# Designing a minibinder against ribosomal RNA large subunit methyltransferase H

The target was ribosomal RNA large subunit methyltransferase H from Veillonellaceae: MKYHIITIGKIKEAYLTAGMNEFLKRMKPFAQVEITVLAEEKMPARPSPAEKMQVLEKEGAKMSAHIRDTSYIYALDVQGRLLSSECLAAQMEEKSVHGYSEFTFIIGGPFGLAESVRTRAHQCISFGRMTFTHQMMRLLLLEQLYRVNKIQRHEPYHW

The starting design was a 75-residue minibinder: QEERYEEFEEMMEEMLRYAEKYFDEEDVREFRRMLEEMREEGDFEDEEEAFRELERILLRAMLRGSDREERRERQ

Computed backbone of the complex, before any changes:
Amino acid sequence: MKYHIITIGKIKEAYLTAGMNEFLKRMKPFAQVEITVLAEEKMPARPSPAEKMQVLEKEGAKMSAHIRDTSYIYALDVQGRLLSSECLAAQMEEKSVHGYSEFTFIIGGPFGLAESVRTRAHQCISFGRMTFTHQMMRLLLLEQLYRVNKIQRHEPYHW
Amino acid sequence: QEERYEEFEEMMEEMLRYAEKYFDEEDVREFRRMLEEMREEGDFEDEEEAFRELERILLRAMLRGSDREERRERQ
């Protein structure tokens, strides 16, 4: 299984970096994981709605440029469809059978996600209604993907 | 000050909901215990530091869950 995670901003906390690296290590037997980290766009101190939208669209254009035509695209959004690990595992299995060779997960930056990216995605999904930082969302996603692989391989992890 | 405690309580509740949804019962109990210890200390001078501590607690629970493959055979 091939996963591509497109995200904004460097992880600044050593414990988050260590957690990310541990799950990437545990994922190696199951999946190829590629992470594209894009720079945050600068936001004016007191942005107008139009300025905020312009910054988001600029970020979105950079994210979209990294999306491959053969991938199935999930956008992570607090307002997205809530999916269980089982449902996600079943969806990914089905999409793989129907010709998708890669799954792309898009995590917006601190200002959210551009509407153009939400429209480009095949689905907007969520793992909970609480807003975590975009850095922590990266870690949560990796843990969810580890669960998905365990479910698809019928291995003990998810109960 | 009261507003901050309410925000942290909401965050702890949401993190617990996440843990209850995705972690097994043993790991949820340990996560709950760590949150209770954090409540008892309740003396965060810095909102960012309080948030980072919540993140560390959640990460420890996630790593504990990932280690259960090696520990399940003992149960």

The site on the target combined hydrophobic side chains, including Y15, F23, M136, L139 and L140, with polar and charged ones such as R26, E143, Q144, R147 and K150. The binder met it with helix 1, the loop after it, and helix 3. All structures here were predicted, and every change in binding was a computer model's judgment, with nothing measured.

Each trial made two swaps in the binder and was compared with the working design, meaning the best one up to that point.

## Trial 1: Y22->H and L63->F

Y22->H with L63->F ranked far worse. Binder Y22 had hydrogen-bonded to the backbone of target L83 and rested against Q144 and R147, while binder L63 lay against target E22 and F23. One swap shrank a ring and the other introduced one. The variant could not be placed reliably on the target, so neither swap could be singled out.

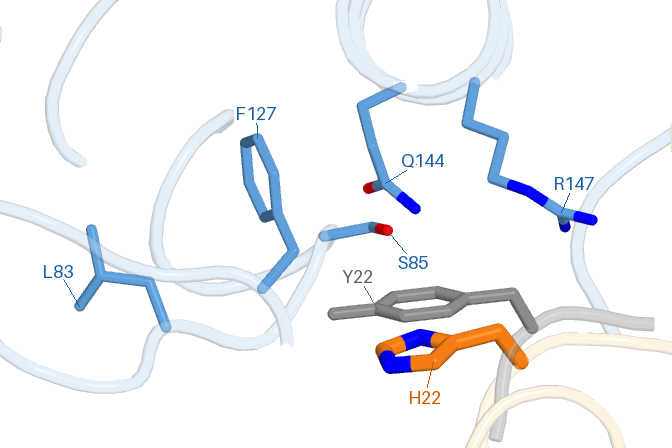
Y22->H, laid onto the earlier design's pose near target L83, Q144 and R147, with the old side chain gray, the new one orange and target residues blue. Throughout, dashed lines are the polar contacts of just the one model drawn; a bond that most other predictions lack is treated as absent in the text.

## Trial 2: E14->D and L63->M

With E14->D and L63->M, the modelled interface deteriorated. Binder E14 had no consistent partner on the target. Methionine kept position 63 hydrophobic, but offered target E22 and F23 a longer, more flexible chain. Conservative as both swaps looked, the binding arrangement became uncertain, leaving no contacts to explain the loss.

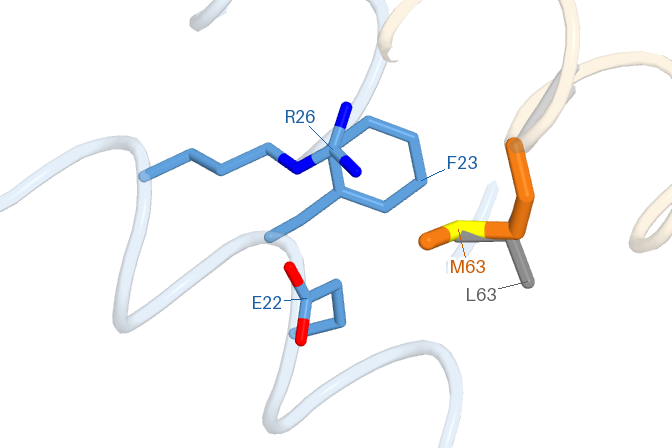
L63->M beside target E22, F23 and R26.

## Trial 3: D24->E and E55->N

D24->E plus E55->N was predicted to weaken binding greatly. Binder D24 had leaned on target W159, and binder E55 had hydrogen-bonded to target Y15 and T133 while touching M136. Asparagine, shorter and uncharged, may have been unable to keep those bonds, though no dependable structure emerged to show it.

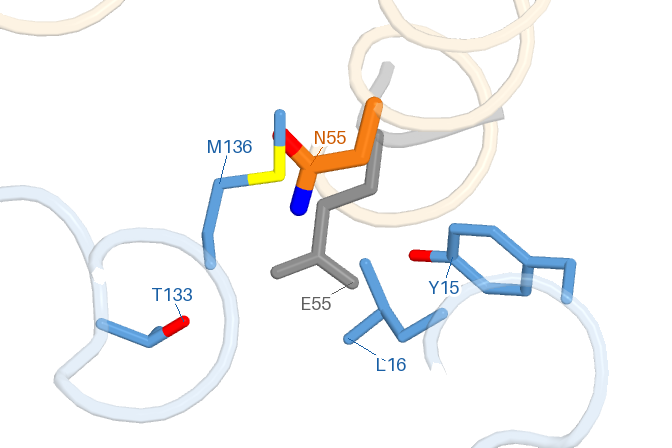
E55->N among target Y15, L16, T133 and M136.

## Trial 4: Y18->W and L63->P

The pair Y18->W and L63->P was far inferior by the score. Binder Y18 had covered target L140 and hydrogen-bonded to E143 and Q144. Tryptophan was bulkier and lacked the hydroxyl, while proline at 63 risked kinking helix 3 where it met target F23. Either could explain why the model found no convincing fit.

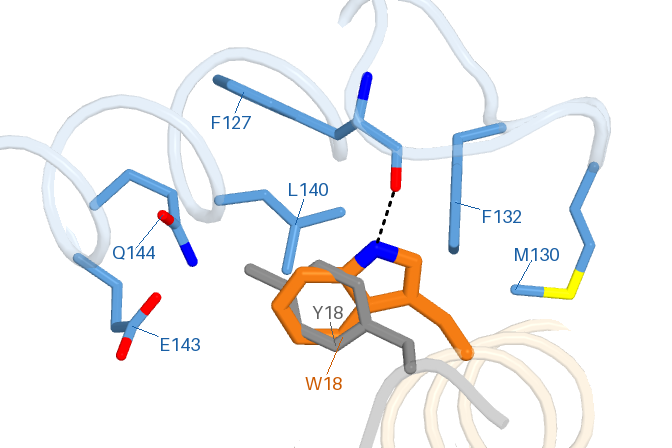
Y18->W near target L140, E143 and Q144.

## Trial 5: Y22->L and E55->Q

Y22->L and E55->Q together were predicted to be strongly deleterious. Leucine had no polar group for the hydrogen bond to the backbone of target L83. Glutamine kept the reach of glutamate but removed the charge facing target Y15 and T133. The variant's placement was unreliable, so these remained possible causes only.

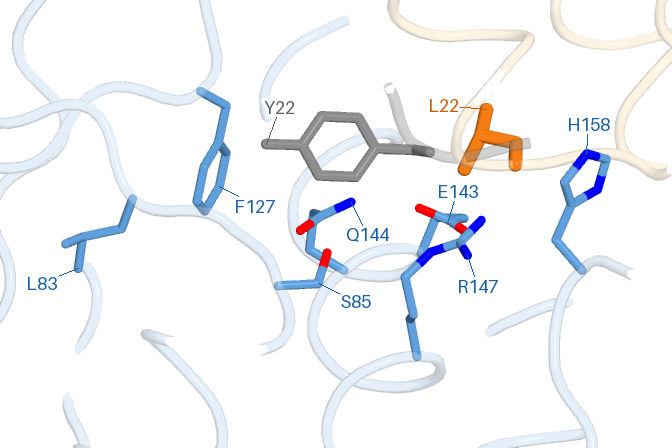
Y22->L near target L83, S85, Q144 and R147.

## Trial 6: M62->R and E69->K

The modelled interface deteriorated sharply with M62->R and E69->K. Binder M62 had nestled among target F23, L139, L140 and E143, and binder E69 had formed a salt bridge with target K150. No trustworthy complex was obtained. Plausibly, arginine brought charge into a largely oily patch, and lysine turned an attraction into a repulsion.

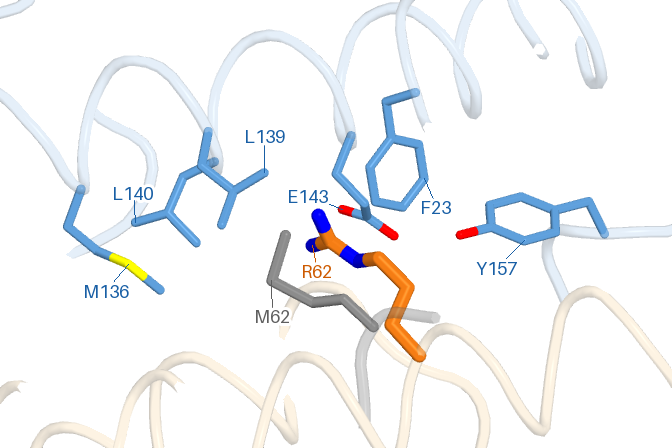
M62->R, laid onto the earlier design's pose, near target F23, L139, L140 and E143.

## Trial 7: E55->V and L63->Y

E55->V with L63->Y ranked much worse. Valine's side chain could not hydrogen-bond to target Y15 or T133, and tyrosine put a large ring where leucine had met target E22 and F23. Again the binder had no well-defined position, and the starting sequence remained the working design.

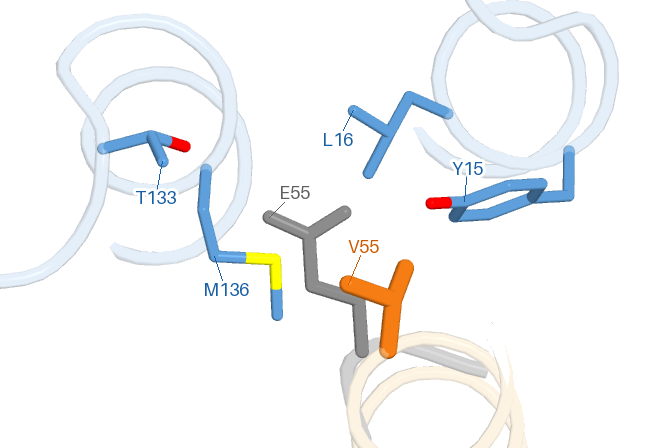
E55->V, laid onto the earlier design's pose, near target Y15, T133 and M136.

## Trial 8: Y22->H and L58->F

Y22->H with L58->F was predicted to strengthen binding. Binder H22 kept its packing and backbone hydrogen bond with target R147, but lost the bond to L83. Binder L58 had touched only target M136, whereas F58 also reached L140, which binder M62 no longer touched. The larger ring probably filled this hydrophobic patch better, although its effect was not isolated. Both swaps were carried forward, and histidine's presence here showed that it did not by itself doom trial 1.

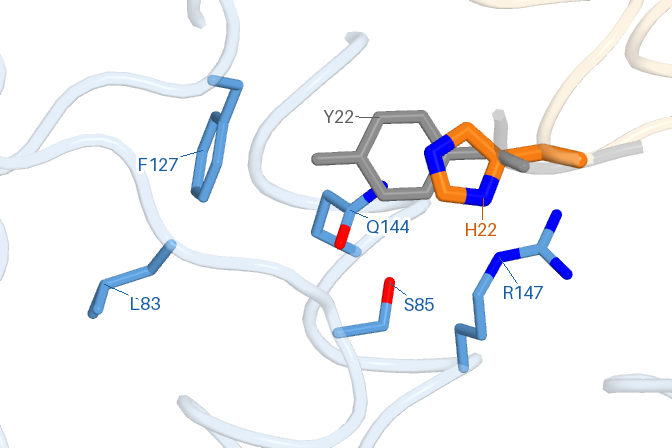
Y22->H beside target L83, S85, Q144 and R147.

## Trial 9: R56->L and S66->Y

R56->L and S66->Y were predicted to be about neutral. Leucine lay against target Y15, as arginine had. Binder Y66 gave up serine's side-chain hydrogen bond to target R26, but reached Y146 and bonded to E143. Meanwhile, binder M62 lost target L139 and binder L63 lost target E22. Gains and losses may have cancelled, and neither swap was kept.

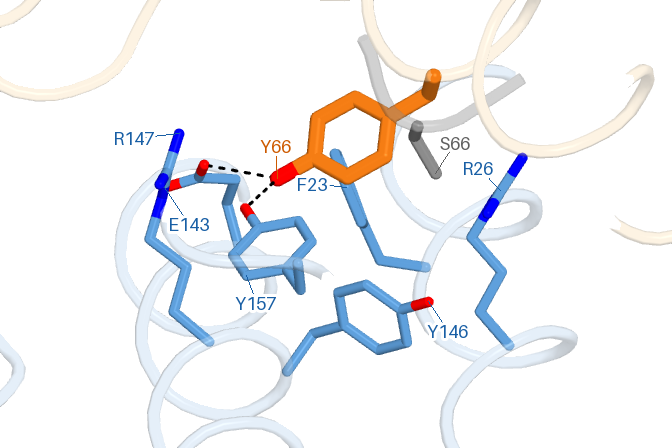
S66->Y among target F23, R26, E143 and Y146.

## Trial 10: D43->N and S66->V

The modelled interface improved with D43->N and S66->V. Binder position 43, in a loop, had no regular target contact before or after. V66 lost serine's hydrogen bonds to target R26 but stayed against F23 and R26. A compact hydrophobic group may have suited that ring and the arginine's aliphatic stem, though a contribution from N43 could not be excluded. Both swaps joined the working design.

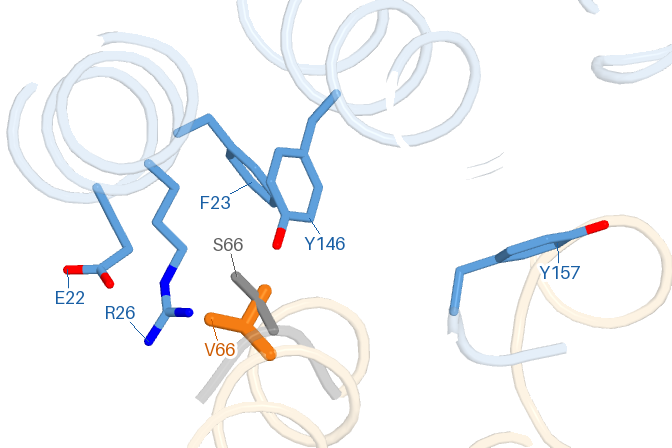
S66->V beside target F23 and R26.

## Trial 11: F23->A and R56->V

F23->A with R56->V was predicted to be highly deleterious. The binder's own F23 had only grazed target E143 and R147, and binder R56 had lain against target Y15. The variant lacked a credible bound structure. Removing the ring might have loosened the binder's loop, or valine, a poor helix former, might have unsettled helix 3.

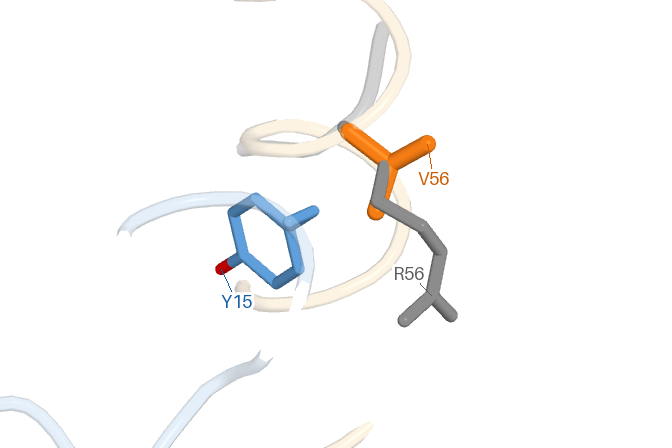
R56->V next to target Y15.

## Trial 12: M62->L and G65->A

M62->L plus G65->A was inferior by the score. Binder M62 had touched target F23, L139 and E143, but leucine kept only E143. Alanine at 65 just brushed target Y157, where glycine had made no lasting contact. The lost hydrophobic contacts suggested that methionine's long, unbranched chain reached a surface that leucine could not.

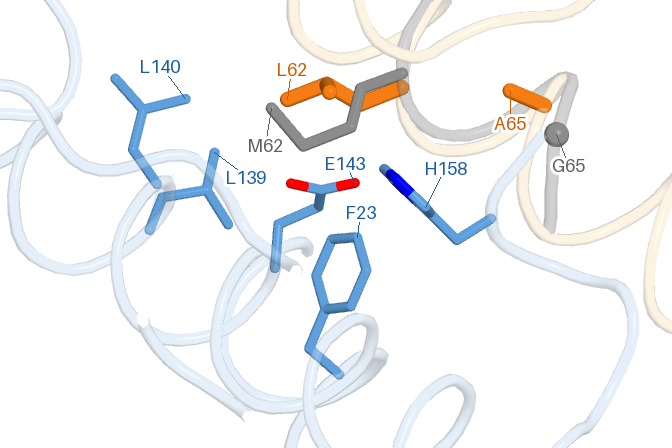
M62->L and G65->A, with target F23, L139, L140 and E143.

## Trial 13: E70->D and E73->R

E70->D and E73->R were predicted to be beneficial. The shorter D70 kept the salt bridge to target R26, and binder E69 gained one to the same arginine. R73 traded a salt bridge with target K150 for one with E155, at the price of sitting near K150's positive charge. The charges may have been better matched overall, and the working design took both swaps.

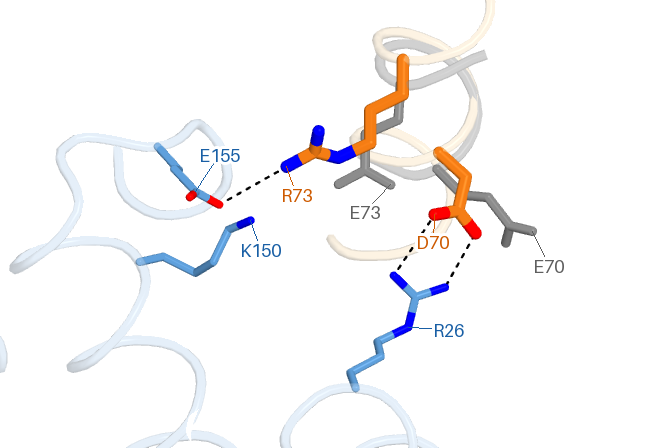
E73->R and E70->D, with target R26, K150 and E155.

## Trial 14: E10->K and F23->V

E10->K with F23->V was predicted to weaken binding substantially. Binder K10 lost glutamate's contact with target M130, and binder V23 lost the ring's faint touch on target E143 and R147. Helix 1 also appeared to shift, as binder Y18 left target F127 and Q144 while binder M11 and M15 picked up target T131 and F132. That rearrangement may have mattered more than the direct losses.

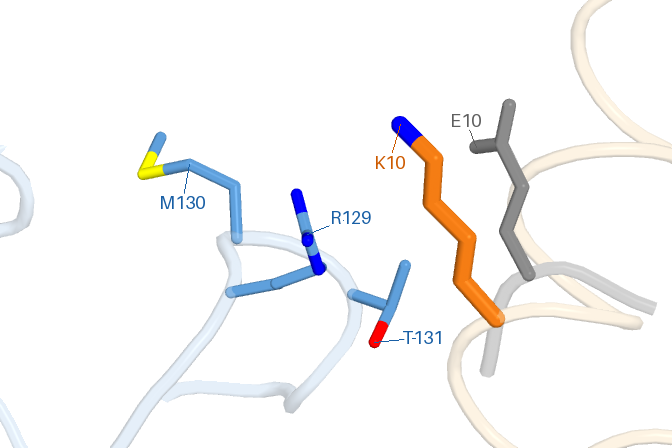
E10->K near target R129, M130 and T131.

## Trial 15: K21->L and F58->W

K21->L and F58->W ranked worse. Leucine lost lysine's marginal contact with target L83 and S84. Binder W58 kept target M136 and L140 and added F132, but binder E10, E14 and Y18 lost target M130, G128 and F127, respectively. The bigger ring may have nudged helix 1 away from that target loop.

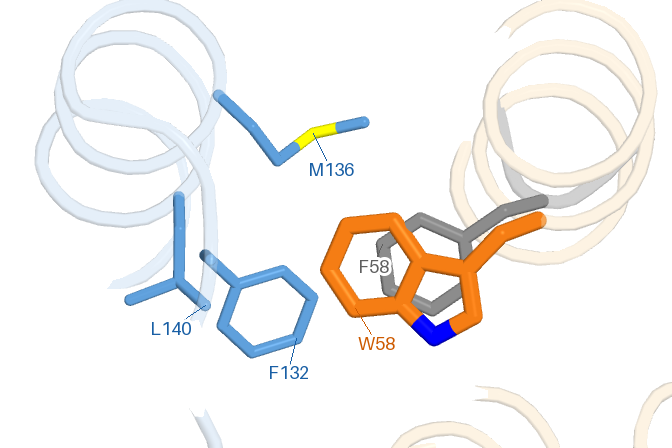
F58->W against target F132, M136 and L140.

## Trial 16: D24->V and R72->A

D24->V with R72->A was superior by the score. Binder D24 had by now only skimmed target W159, whereas valine settled against it. A72 gave up arginine's contact with the same tryptophan, and binder R68 took up a place there. A nonpolar side chain probably suited the indole ring better than aspartate, though the two swaps were not separated. Both entered the working design.

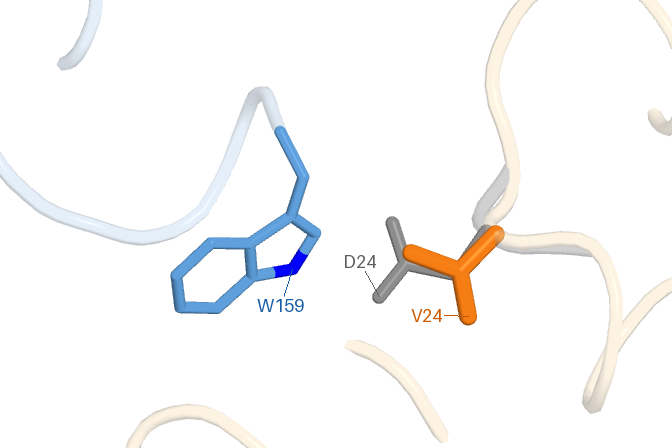
D24->V beside target W159.

## Trial 17: K21->F and F23->Y

With K21->F and F23->Y, the modelled interface deteriorated. Both positions gained contact: binder F21 spread over target L82, L83 and S84, and binder Y23 rested on target R147. However, binder Y18 lost its hydrogen bond to target E143, and binder E10 and E14 lost target M130 and F132. The new packing apparently did not make up for these losses.

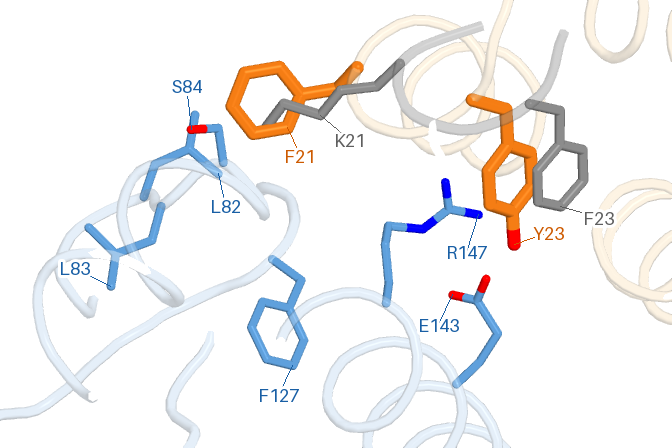
K21->F and F23->Y, with target L82, L83, S84 and R147.

## Trial 18: R56->E and D70->I

R56->E and D70->I were far inferior by the score. Binder E56 still lay against target Y15, despite the reversed charge. Isoleucine touched target R26 but could not form aspartate's salt bridge, and binder E69 lost its bridge to R26 too. Depriving that arginine of both partners was a likely cause, although E56 may have contributed.

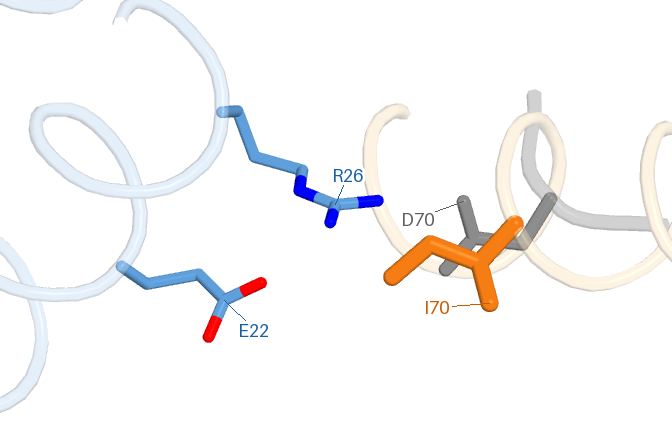
D70->I near target E22 and R26.

## The final design

The best design came from trial 16. It carried Y22->H, D24->V, D43->N, L58->F, S66->V, E70->D, R72->A and E73->R, ranked far better than the start, and had a confidently predicted interface.

Its sequence was: QEERYEEFEEMMEEMLRYAEKHFVEEDVREFRRMLEEMREEGNFEDEEEAFRELERIFLRAMLRGVDREDRARRQ

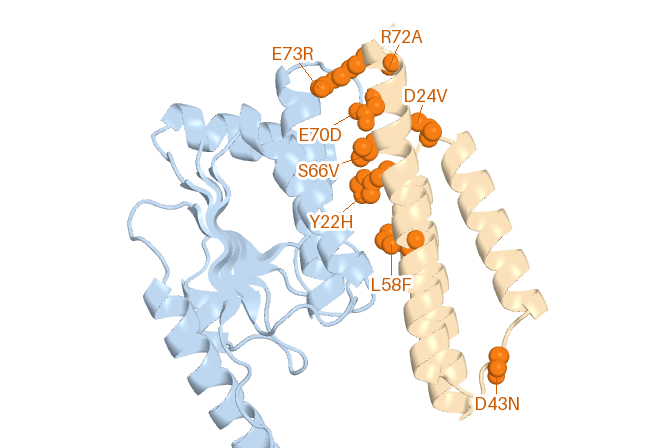
The whole final complex, with the target pale blue, the binder pale orange and side chains that differ from the start as orange spheres.

## What this target wanted from a binder

Because the swaps came in pairs, each preference was an inference. At the center, the predictions favored a hydrophobic face on binder helix 3: F58 on target M136 and L140, L59 on Y15 and L139, a flexible M62 reaching F23 and L139, and L63 and a compact V66 against F23. A small nonpolar residue at binder position 24 suited target W159.

Around that core, they favored polar partners. Binder Y18 hydrogen-bonded to target E143 and Q144, binder H22 to target S85 and Q144, and binder E55 to target Y15. Acidic side chains at binder positions 69 and 70 paired with target R26, with E69 also reaching K150.

The predictions argued against charge at binder position 62, removing the acids at 55, 69 or 70, and enlarging 58 to tryptophan. Every variant that replaced binder L63 or F23 also ranked worse, although F23 hardly touched the target. Added contact tended not to be rewarded when it came at the expense of existing packing, hydrogen bonds or salt bridges.